# A nanobody against the bacterial UPF0102 protein SAMN05444583_101238

Target sequence: MARNLELGALGEDMAAGHLTRAGMTILARNWRCRYGELDLIARDGEAVVFVEVKTRSGRGYGTPAEAVTFAKRGRIRRLAGLWLAEQPHGWRQVRFDVVAVIVESGRDPVLEHLRAVF

Starting nanobody, numbered sequentially rather than by an antibody scheme: EVQLVESGGGLVQPGRSLTLSCAASGFTHPDLTMGWYRQAPGKQRELVAAIGARSTYYADSVKGRFTISRDNAKNSIYLQMNSLRPEDTALYYCAAWEYVGTLTTYWGQGTQVTVSS

Modelled complex:
């Protein structure tokens, strides 16, 4: 368990670095409320983007995008609504992205940024 | 383009310590995620330790013995390796990850660490 938490935190750092280099601004990391947490919240031009980060130590079965279940997508949307309600300004666009990070022996790390996946 | 220069490898006796250094240049952001990999003869290259802006990671085989650190003023990372064992013998590579259109892994040339009794 401690190893998986460390790997997840490393993956979130890699994702944040990727988003920043892609020209986005990080607005919040690991934003929490009593109903859950959001991994990364970023600005991309006029859009606010809620980014779920999935980090794995092997490829396993299934694509990185498939790791965010239908139920998890619903929870993310609800949490995004709560975050938006706290902001002093409205946003013209809201987007939900996934960043998948795979770190495995024998291969270079892979990062896939899937835009607007739900 | 990011360039990575490792130093500090060598031959040491079991139980001794060694510090590896990796200097990075050519990057556009100060908070690169960087790390150390190693590859022993006949084995796959493995991530040993990594450091991001807010995180560190260690492989189970080195946890408690190795410490990764960063000096942003020198654009360098270090791997302090204590209580070295023969199984730590490997070619150690510095790595950095940067997004330039795609995720790119930059590698150093490697520095040999040999732990011999």

All structures and binding outcomes here are computed predictions, and none has been checked by experiment.

## CDR2 and the target helix around Asp13

The first variant puts alanine in place of Gly52 in the binder's CDR2, where the glycine only grazes target Leu10 and Asp13. In terms of predicted binding, the edit makes the binder far inferior to the reference, the best design so far and at this point the starting sequence. No reliable bound arrangement emerges. Alanine adds just a methyl group, so the site probably either lacks room or needs a backbone shape that favors glycine.

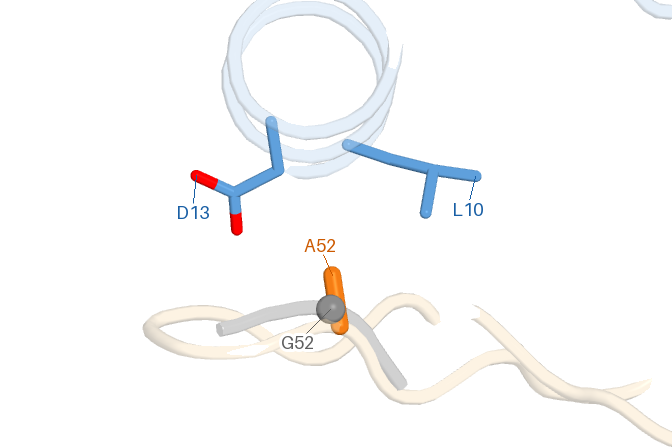
Alanine in place of Gly52 beside target Leu10 and Asp13, with the old residue gray, the new one orange and the target's residues blue. Dashes in these pictures mark polar contacts in a single prediction; some don't hold up in repeat predictions, and the text doesn't count them.

The next variant combines aspartate in place of Arg54, glutamate in place of Ser55 and, in CDR3, tryptophan in place of Glu98. Binder Arg54 and Ser55 both hydrogen-bond to target Asp13 and rest on target Arg29 and Ala9 respectively, while Glu98 lies against target Arg21. Against the reference, the set is predicted to give a much poorer binder. The complex cannot be modelled with confidence. Any relief of the repulsion between binder Arg54 and target Arg29 may be outweighed by two new carboxylates near target Asp13, though no single edit can be blamed.

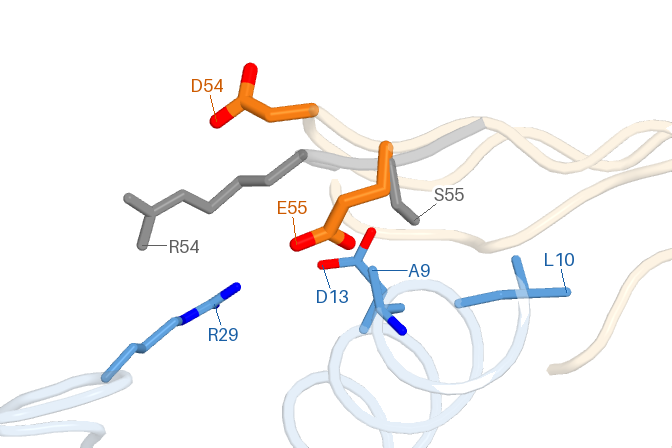
Glutamate in place of Ser55 and aspartate in place of Arg54, laid onto the reference pose with target Ala9, Leu10, Asp13 and Arg29.

Tryptophan in place of Gly52 returns to the binder glycine that skims target Leu10 and Asp13. The prediction: a far worse binder. Again there is no trustworthy pose. With both a tiny and a bulky side chain failing, the position appears to need glycine itself.

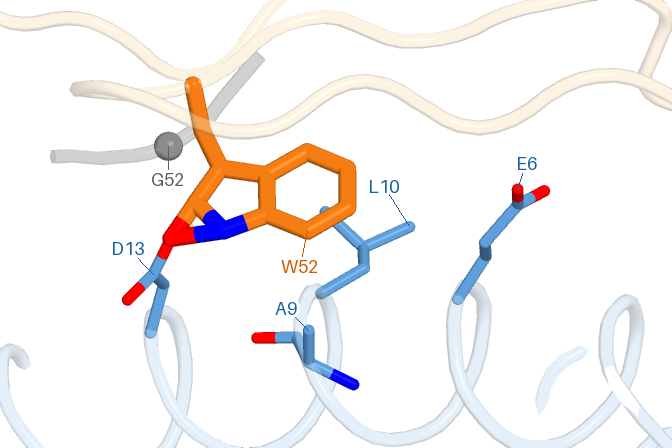
Tryptophan in place of Gly52, with target Glu6, Ala9, Leu10 and Asp13.

## The CDR3 and CDR2 loops

Proline in place of Gly101 alters a CDR3 residue that has no lasting contact with the target. For binding, the edit is expected to make the binder superior to the reference, and it is carried forward. The proline makes no stable contact either, so contacts do not explain the gain. Replacing a flexible glycine may help the loop hold its shape.

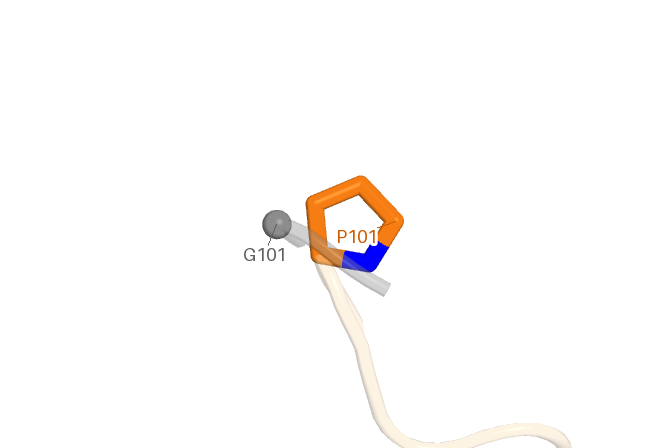
Proline in place of Gly101, with no target residue near enough to draw.

Three CDR2 edits come together: proline in place of Ala53, isoleucine in place of Thr56 and histidine in place of Tyr58. The backbones of Ala53 and Tyr58 hydrogen-bond to target Asp13 and Glu6 respectively, and Thr56 brushes that same glutamate. Against the reference, this variant is predicted to bind better, and it becomes the new reference. Pro53 rests against target Asp13 instead of hydrogen-bonding to it, while Ile56 and His58 repeat the old contacts. A stiffer loop is a plausible cause, but the credit belongs to the set.

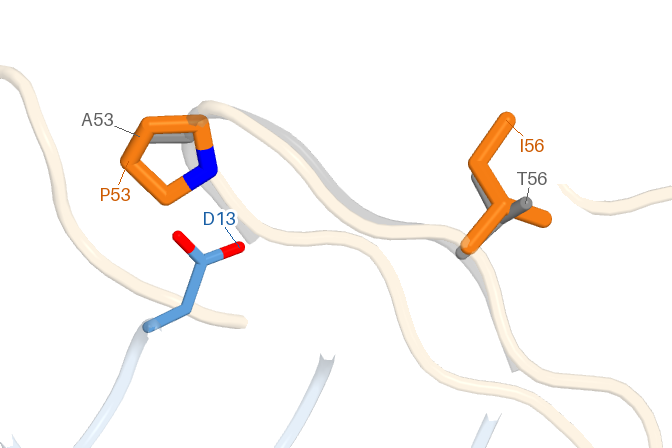
Proline in place of Ala53 and isoleucine in place of Thr56, with target Asp13.

The same loop next receives lysine in place of Gly52, histidine in place of Pro53 and phenylalanine in place of Ser55. All three old residues meet target Asp13: the glycine faintly, the proline by packing and the serine through backbone and side-chain hydrogen bonds. The computed result: a much worse binder. It has no dependable placement on the target. Losing Gly52 could suffice, given the earlier single edits there.

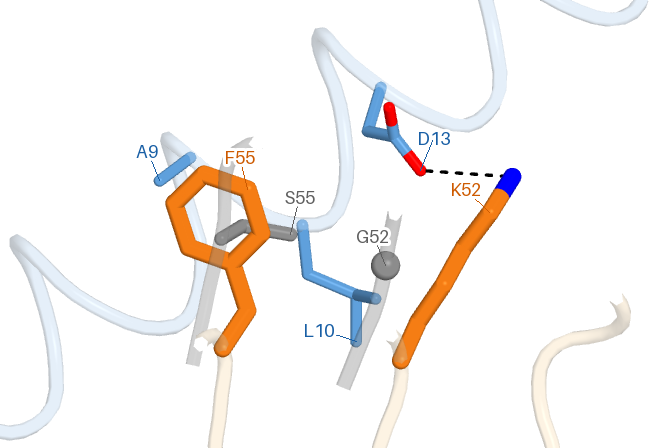
Phenylalanine in place of Ser55 and lysine in place of Gly52, with target Ala9, Leu10 and Asp13.

## The target surface from Met14 to Arg21

Proline in place of Tyr99 removes a CDR3 aromatic residue lying across target Met14, Gly17, His18 and Arg21. In terms of modelled binding, the edit makes the binder superior to the reference, and it is kept. Pro99 retains the contacts with target Gly17, His18 and Arg21, while binder Leu103 now reaches target Met14 and binder Thr102 settles against target His18. The compact ring probably lets the surrounding loop fit the helix more closely.

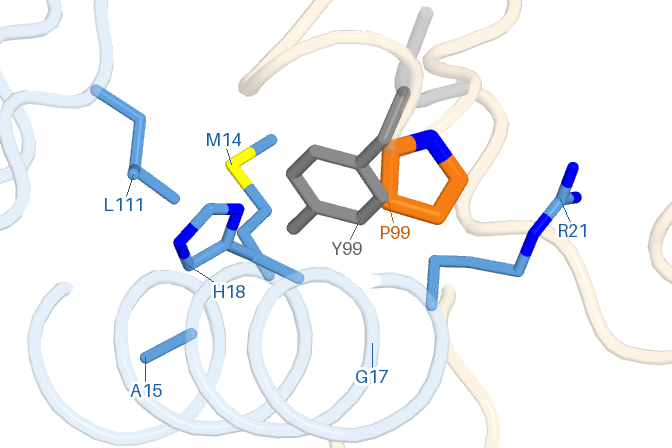
Proline in place of Tyr99, with target Met14, Gly17, His18, Arg21 and Leu111.

Phenylalanine in place of Trp97 shrinks the CDR3 side chain that covers target Met14 and Pro109. Against the reference, binding is predicted to be essentially unchanged, and Trp97 stays. Phenylalanine covers the same pair, suggesting that a smaller aromatic ring is enough. The packing just gained by binder Thr102 and Leu103 disappears, perhaps offset by a salt bridge from binder Glu98 to target Arg21 and a backbone hydrogen bond from binder Pro99 to target His18.

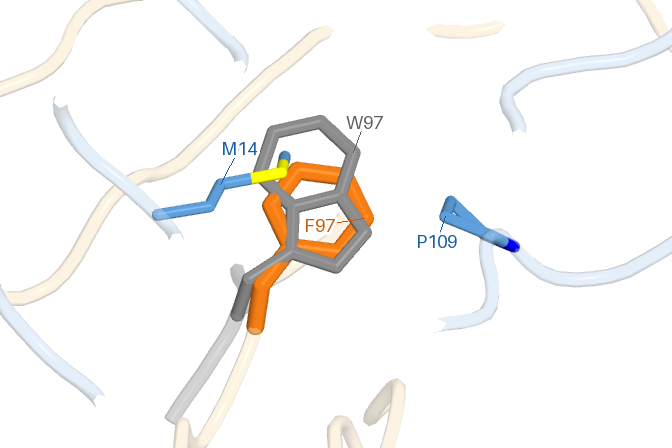
Phenylalanine in place of Trp97, with target Met14 and Pro109.

One variant spans all three binder loops, with valine in place of Thr33, phenylalanine in place of Ser55 and glycine in place of Leu103. Thr33 lightly meets target Leu10, Asp13 and Met14, Ser55 bonds to target Asp13, and Leu103 nestles among target Met14, Pro109, Val110 and Leu111. The prediction: far weaker binding. No convincing complex is found. Losing both a hydrogen-bonding hydroxyl and a hydrophobic anchor is a likely cause, though the effects cannot be separated.

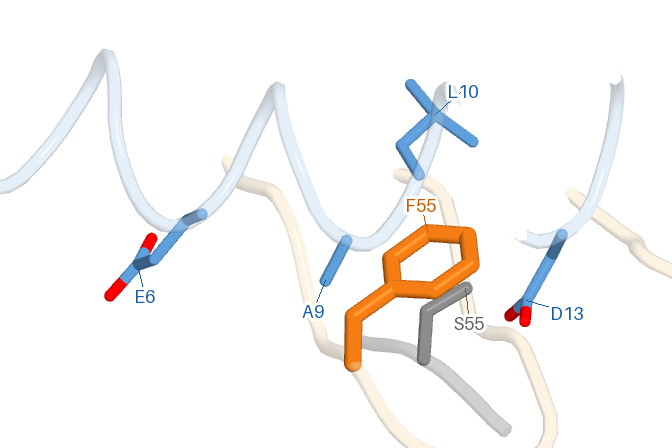
Phenylalanine in place of Ser55, with target Glu6, Ala9, Leu10 and Asp13.

Tryptophan in place of Pro101 enlarges a binder residue that now sits just within reach of target His18. In predicted binding, this variant is far inferior to the reference. Yet Trp101 lies against target His18 and Ala22 and forms a backbone hydrogen bond to the histidine, and binder Asp60 and Glu98 gain salt bridges to target Arg3 and Arg21. Meanwhile binder Thr102 and Trp107 lose their packing against target His18 and Asp108. The bulky ring may shift CDR3 out of position, a reminder that added contacts need not improve an interface.

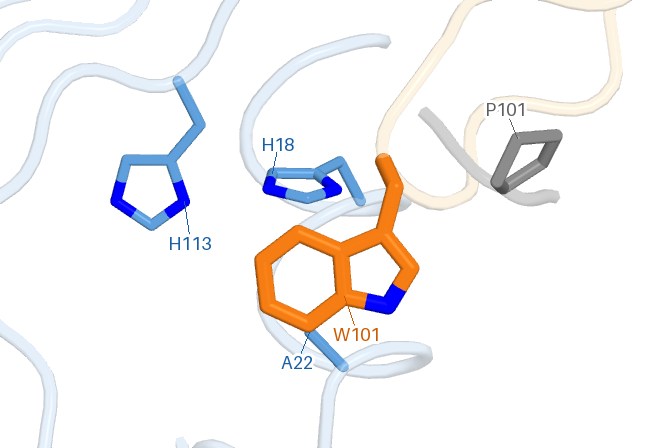
Tryptophan in place of Pro101, with target His18, Ala22 and His113.

## CDR1 and the neighboring CDR3 loop

Proline in place of Thr33 changes the CDR1 residue at the fringe of target Leu10, Asp13 and Met14. Against the reference, the edit is predicted to leave binding about the same, and it is not adopted. Proline makes the same faint contacts, so the threonine hydroxyl seems to contribute little.

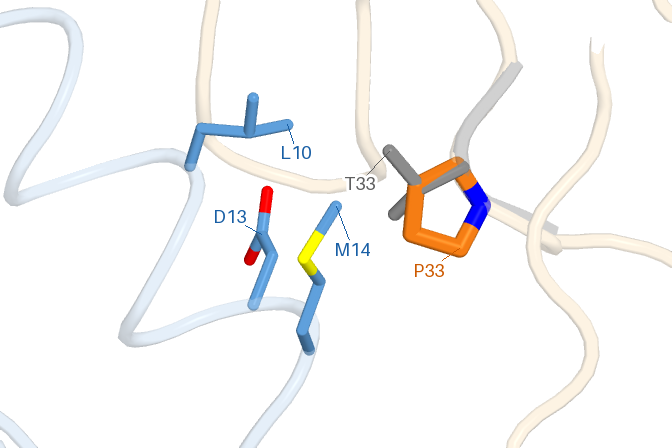
Proline in place of Thr33, with target Leu10, Asp13 and Met14.

CDR3 next takes methionine in place of Glu98, leucine in place of Pro99 and valine in place of Thr102. Glu98 grazes target Arg21, and Pro99 sits on target Gly17, His18 and Arg21. Thr102 contacts target His18 and Leu111, hydrogen-bonding to the latter's backbone. The modelled outcome: a much worse binder. Met98 remains marginal and Leu99 still engages the helix, but Val102 has no persistent contact, and binder Leu103 and Thr105 come away from target Met14 and Asp108. Valine resembles threonine but lacks its hydroxyl, so the missing hydrogen bond is a reasonable suspect, as is the loss of proline's constraint.

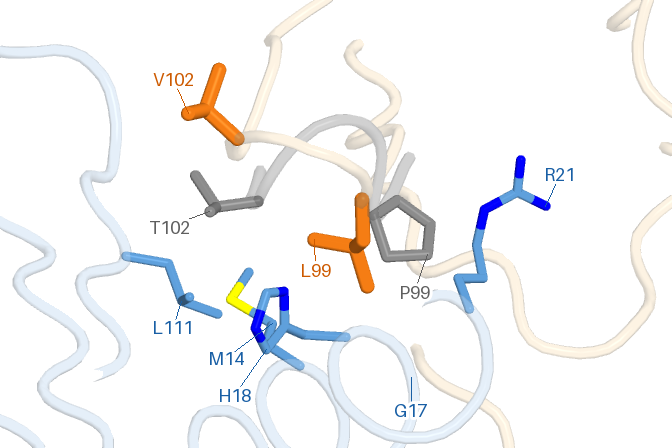
Leucine in place of Pro99 and valine in place of Thr102, with target Met14, Gly17, His18, Arg21 and Leu111.

Another variant carries alanine in place of His29, tryptophan in place of Thr33 and tyrosine in place of Val100. Binder His29 leans on target Arg21, which binder Val100 only brushes, and Thr33 borders target Leu10, Asp13 and Met14. In terms of expected binding, these edits make the binder far inferior to the reference. Its pose is too uncertain to yield contacts. Tryptophan may be too large for a site that accepts threonine or proline, but it is not tested alone.

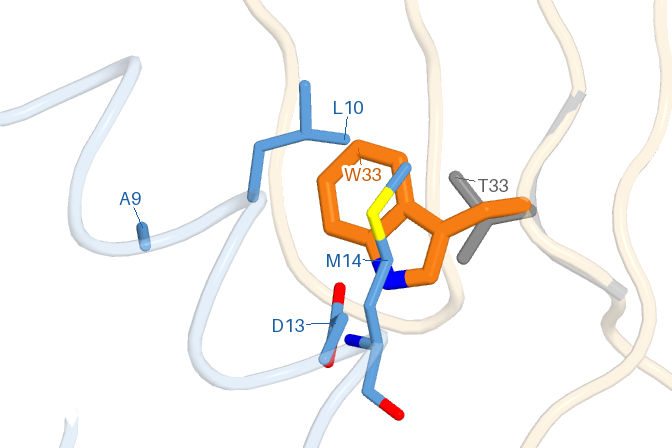
Tryptophan in place of Thr33, laid onto the reference pose with target Ala9, Leu10, Asp13 and Met14.

Glutamate in place of His29 puts a negative charge at the binder position resting on target Arg21. Against the reference, binding is predicted to hold about level, and His29 stays. Glu29 hardly reaches the arginine and forms no salt bridge, which suggests that close contact here is dispensable.

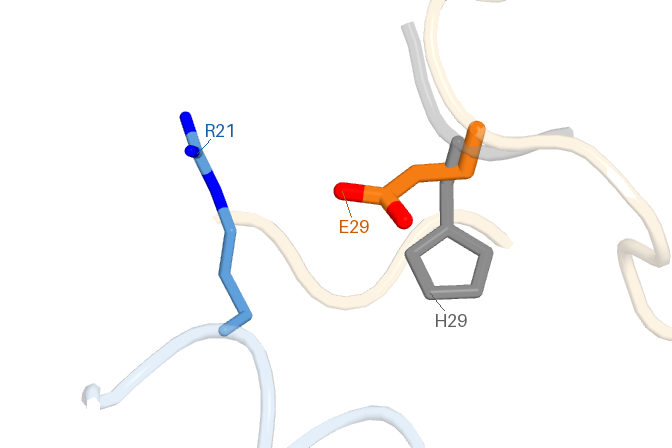
Glutamate in place of His29, with target Arg21.

Aspartate in place of Thr28 tries an acid one position earlier, where the binder's threonine skims target Arg21. The prediction: no real change in binding, so the reference stands. Asp28 has no consistent partner and probably lies too far out for its charge to matter.

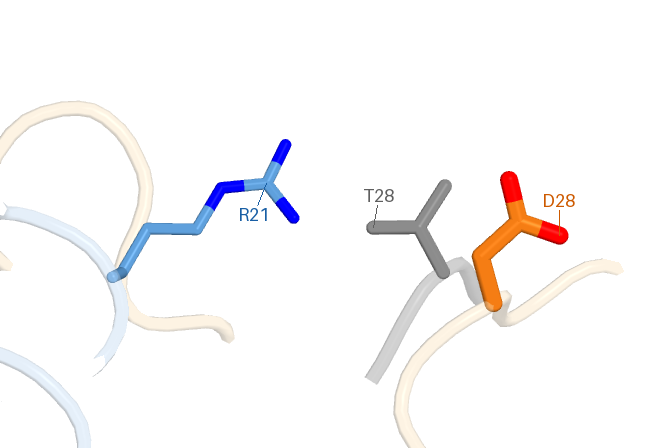
Aspartate in place of Thr28, with target Arg21.

Arginine in place of Pro101 revisits the CDR3 residue at the edge of target His18. In computed binding, the variant is on par with the reference, which keeps its proline. Arg101 finds no stable partner, and binder Pro99 and Leu103 lose their packing against target His18 and Val110. Proline is thus not uniquely suitable. The earlier gain may come from replacing glycine with a residue that, unlike tryptophan, stays largely clear of the target.

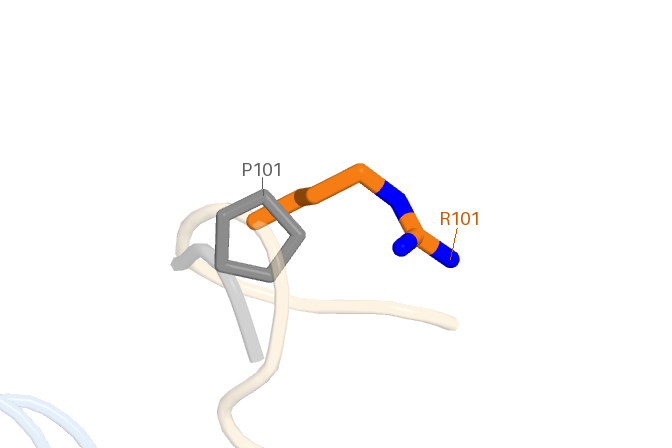
Arginine in place of Pro101, with no target residue near enough to draw.

## CDR2 against target Ala9 and Leu10

Tryptophan in place of Ala50 enlarges a binder side chain that sits directly against target Leu10. Against the reference, the edit is predicted to leave a far poorer binder. No credible docking arrangement remains, presumably because a space suited to a methyl group cannot hold an indole ring.

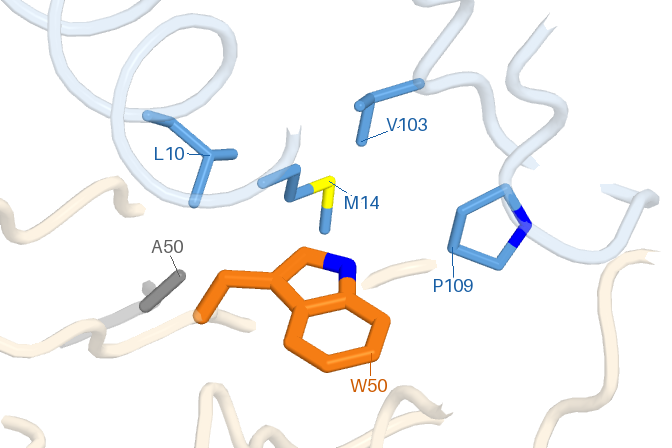
Tryptophan in place of Ala50, with target Leu10, Met14, Val103 and Pro109.

Tryptophan in place of Ser55 changes, on its own, the binder residue that touches target Ala9 and hydrogen-bonds to target Asp13. The expected result: a much worse binder. The modelling settles on no reliable complex. Together with the variants carrying glutamate or phenylalanine here, this suggests a need for a small hydrogen-bond donor, although size and bonding are not tested separately.

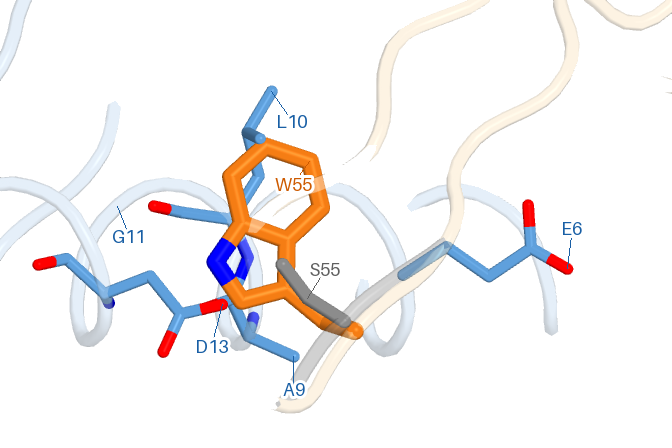
Tryptophan in place of Ser55, laid onto the reference pose with target Glu6, Ala9, Leu10, Gly11 and Asp13.

## The whole interface

The best design overall: EVQLVESGGGLVQPGRSLTLSCAASGFTHPDLTMGWYRQAPGKQRELVAAIGPRSIYHADSVKGRFTISRDNAKNSIYLQMNSLRPEDTALYYCAAWEPVPTLTTYWGQGTQVTVSS

It differs from the start by Pro53, Ile56, His58, Pro99 and Pro101. It is predicted to bind far better than the starting nanobody, with moderate confidence in the modelled interface.

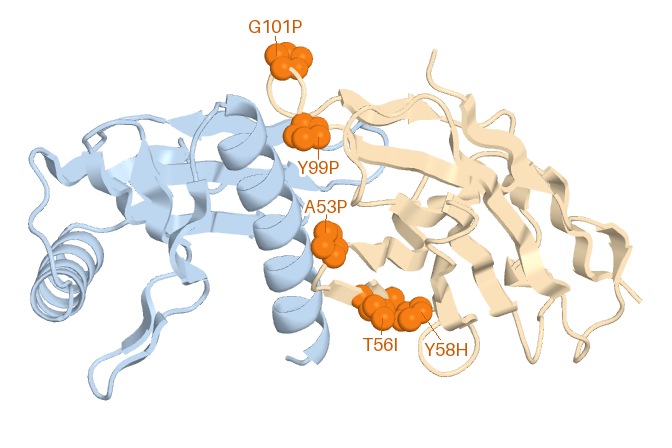
The final complex, with the target pale blue, the binder pale orange and the side chains that differ from the start as orange spheres.

Against the target helix around Leu10 and Asp13, the predictions favor a compact CDR2: small Ala50, glycine at 52, and Ser55, which joins the Arg54 backbone in hydrogen-bonding to target Asp13. Binder Pro53, Ile56 and His58 are favored as a group. Binder Tyr57 covers target Glu6, Leu7 and Leu10, while framework Lys63 pairs with target Glu6 and framework Arg45 bonds backbone to backbone with target Gly106, though no edit tests these three.

In CDR3, the predictions favor an aromatic ring at 97 over target Met14 and Pro109, proline at 99 against the helix, and proline or arginine at 101. The hydroxyl of binder Thr102 and the hydrophobic side chain of binder Leu103 appear to secure the target strand around Leu111, although that evidence comes from combined edits.

The predictions argue against replacing binder Gly52, against tryptophan-sized bulk at 50, 55 or 101 and, less certainly, against bulk at 33 or acids at 54 and 55. Acids at binder positions 28 and 29 bring no predicted benefit, despite the nearby positive charge of target Arg21.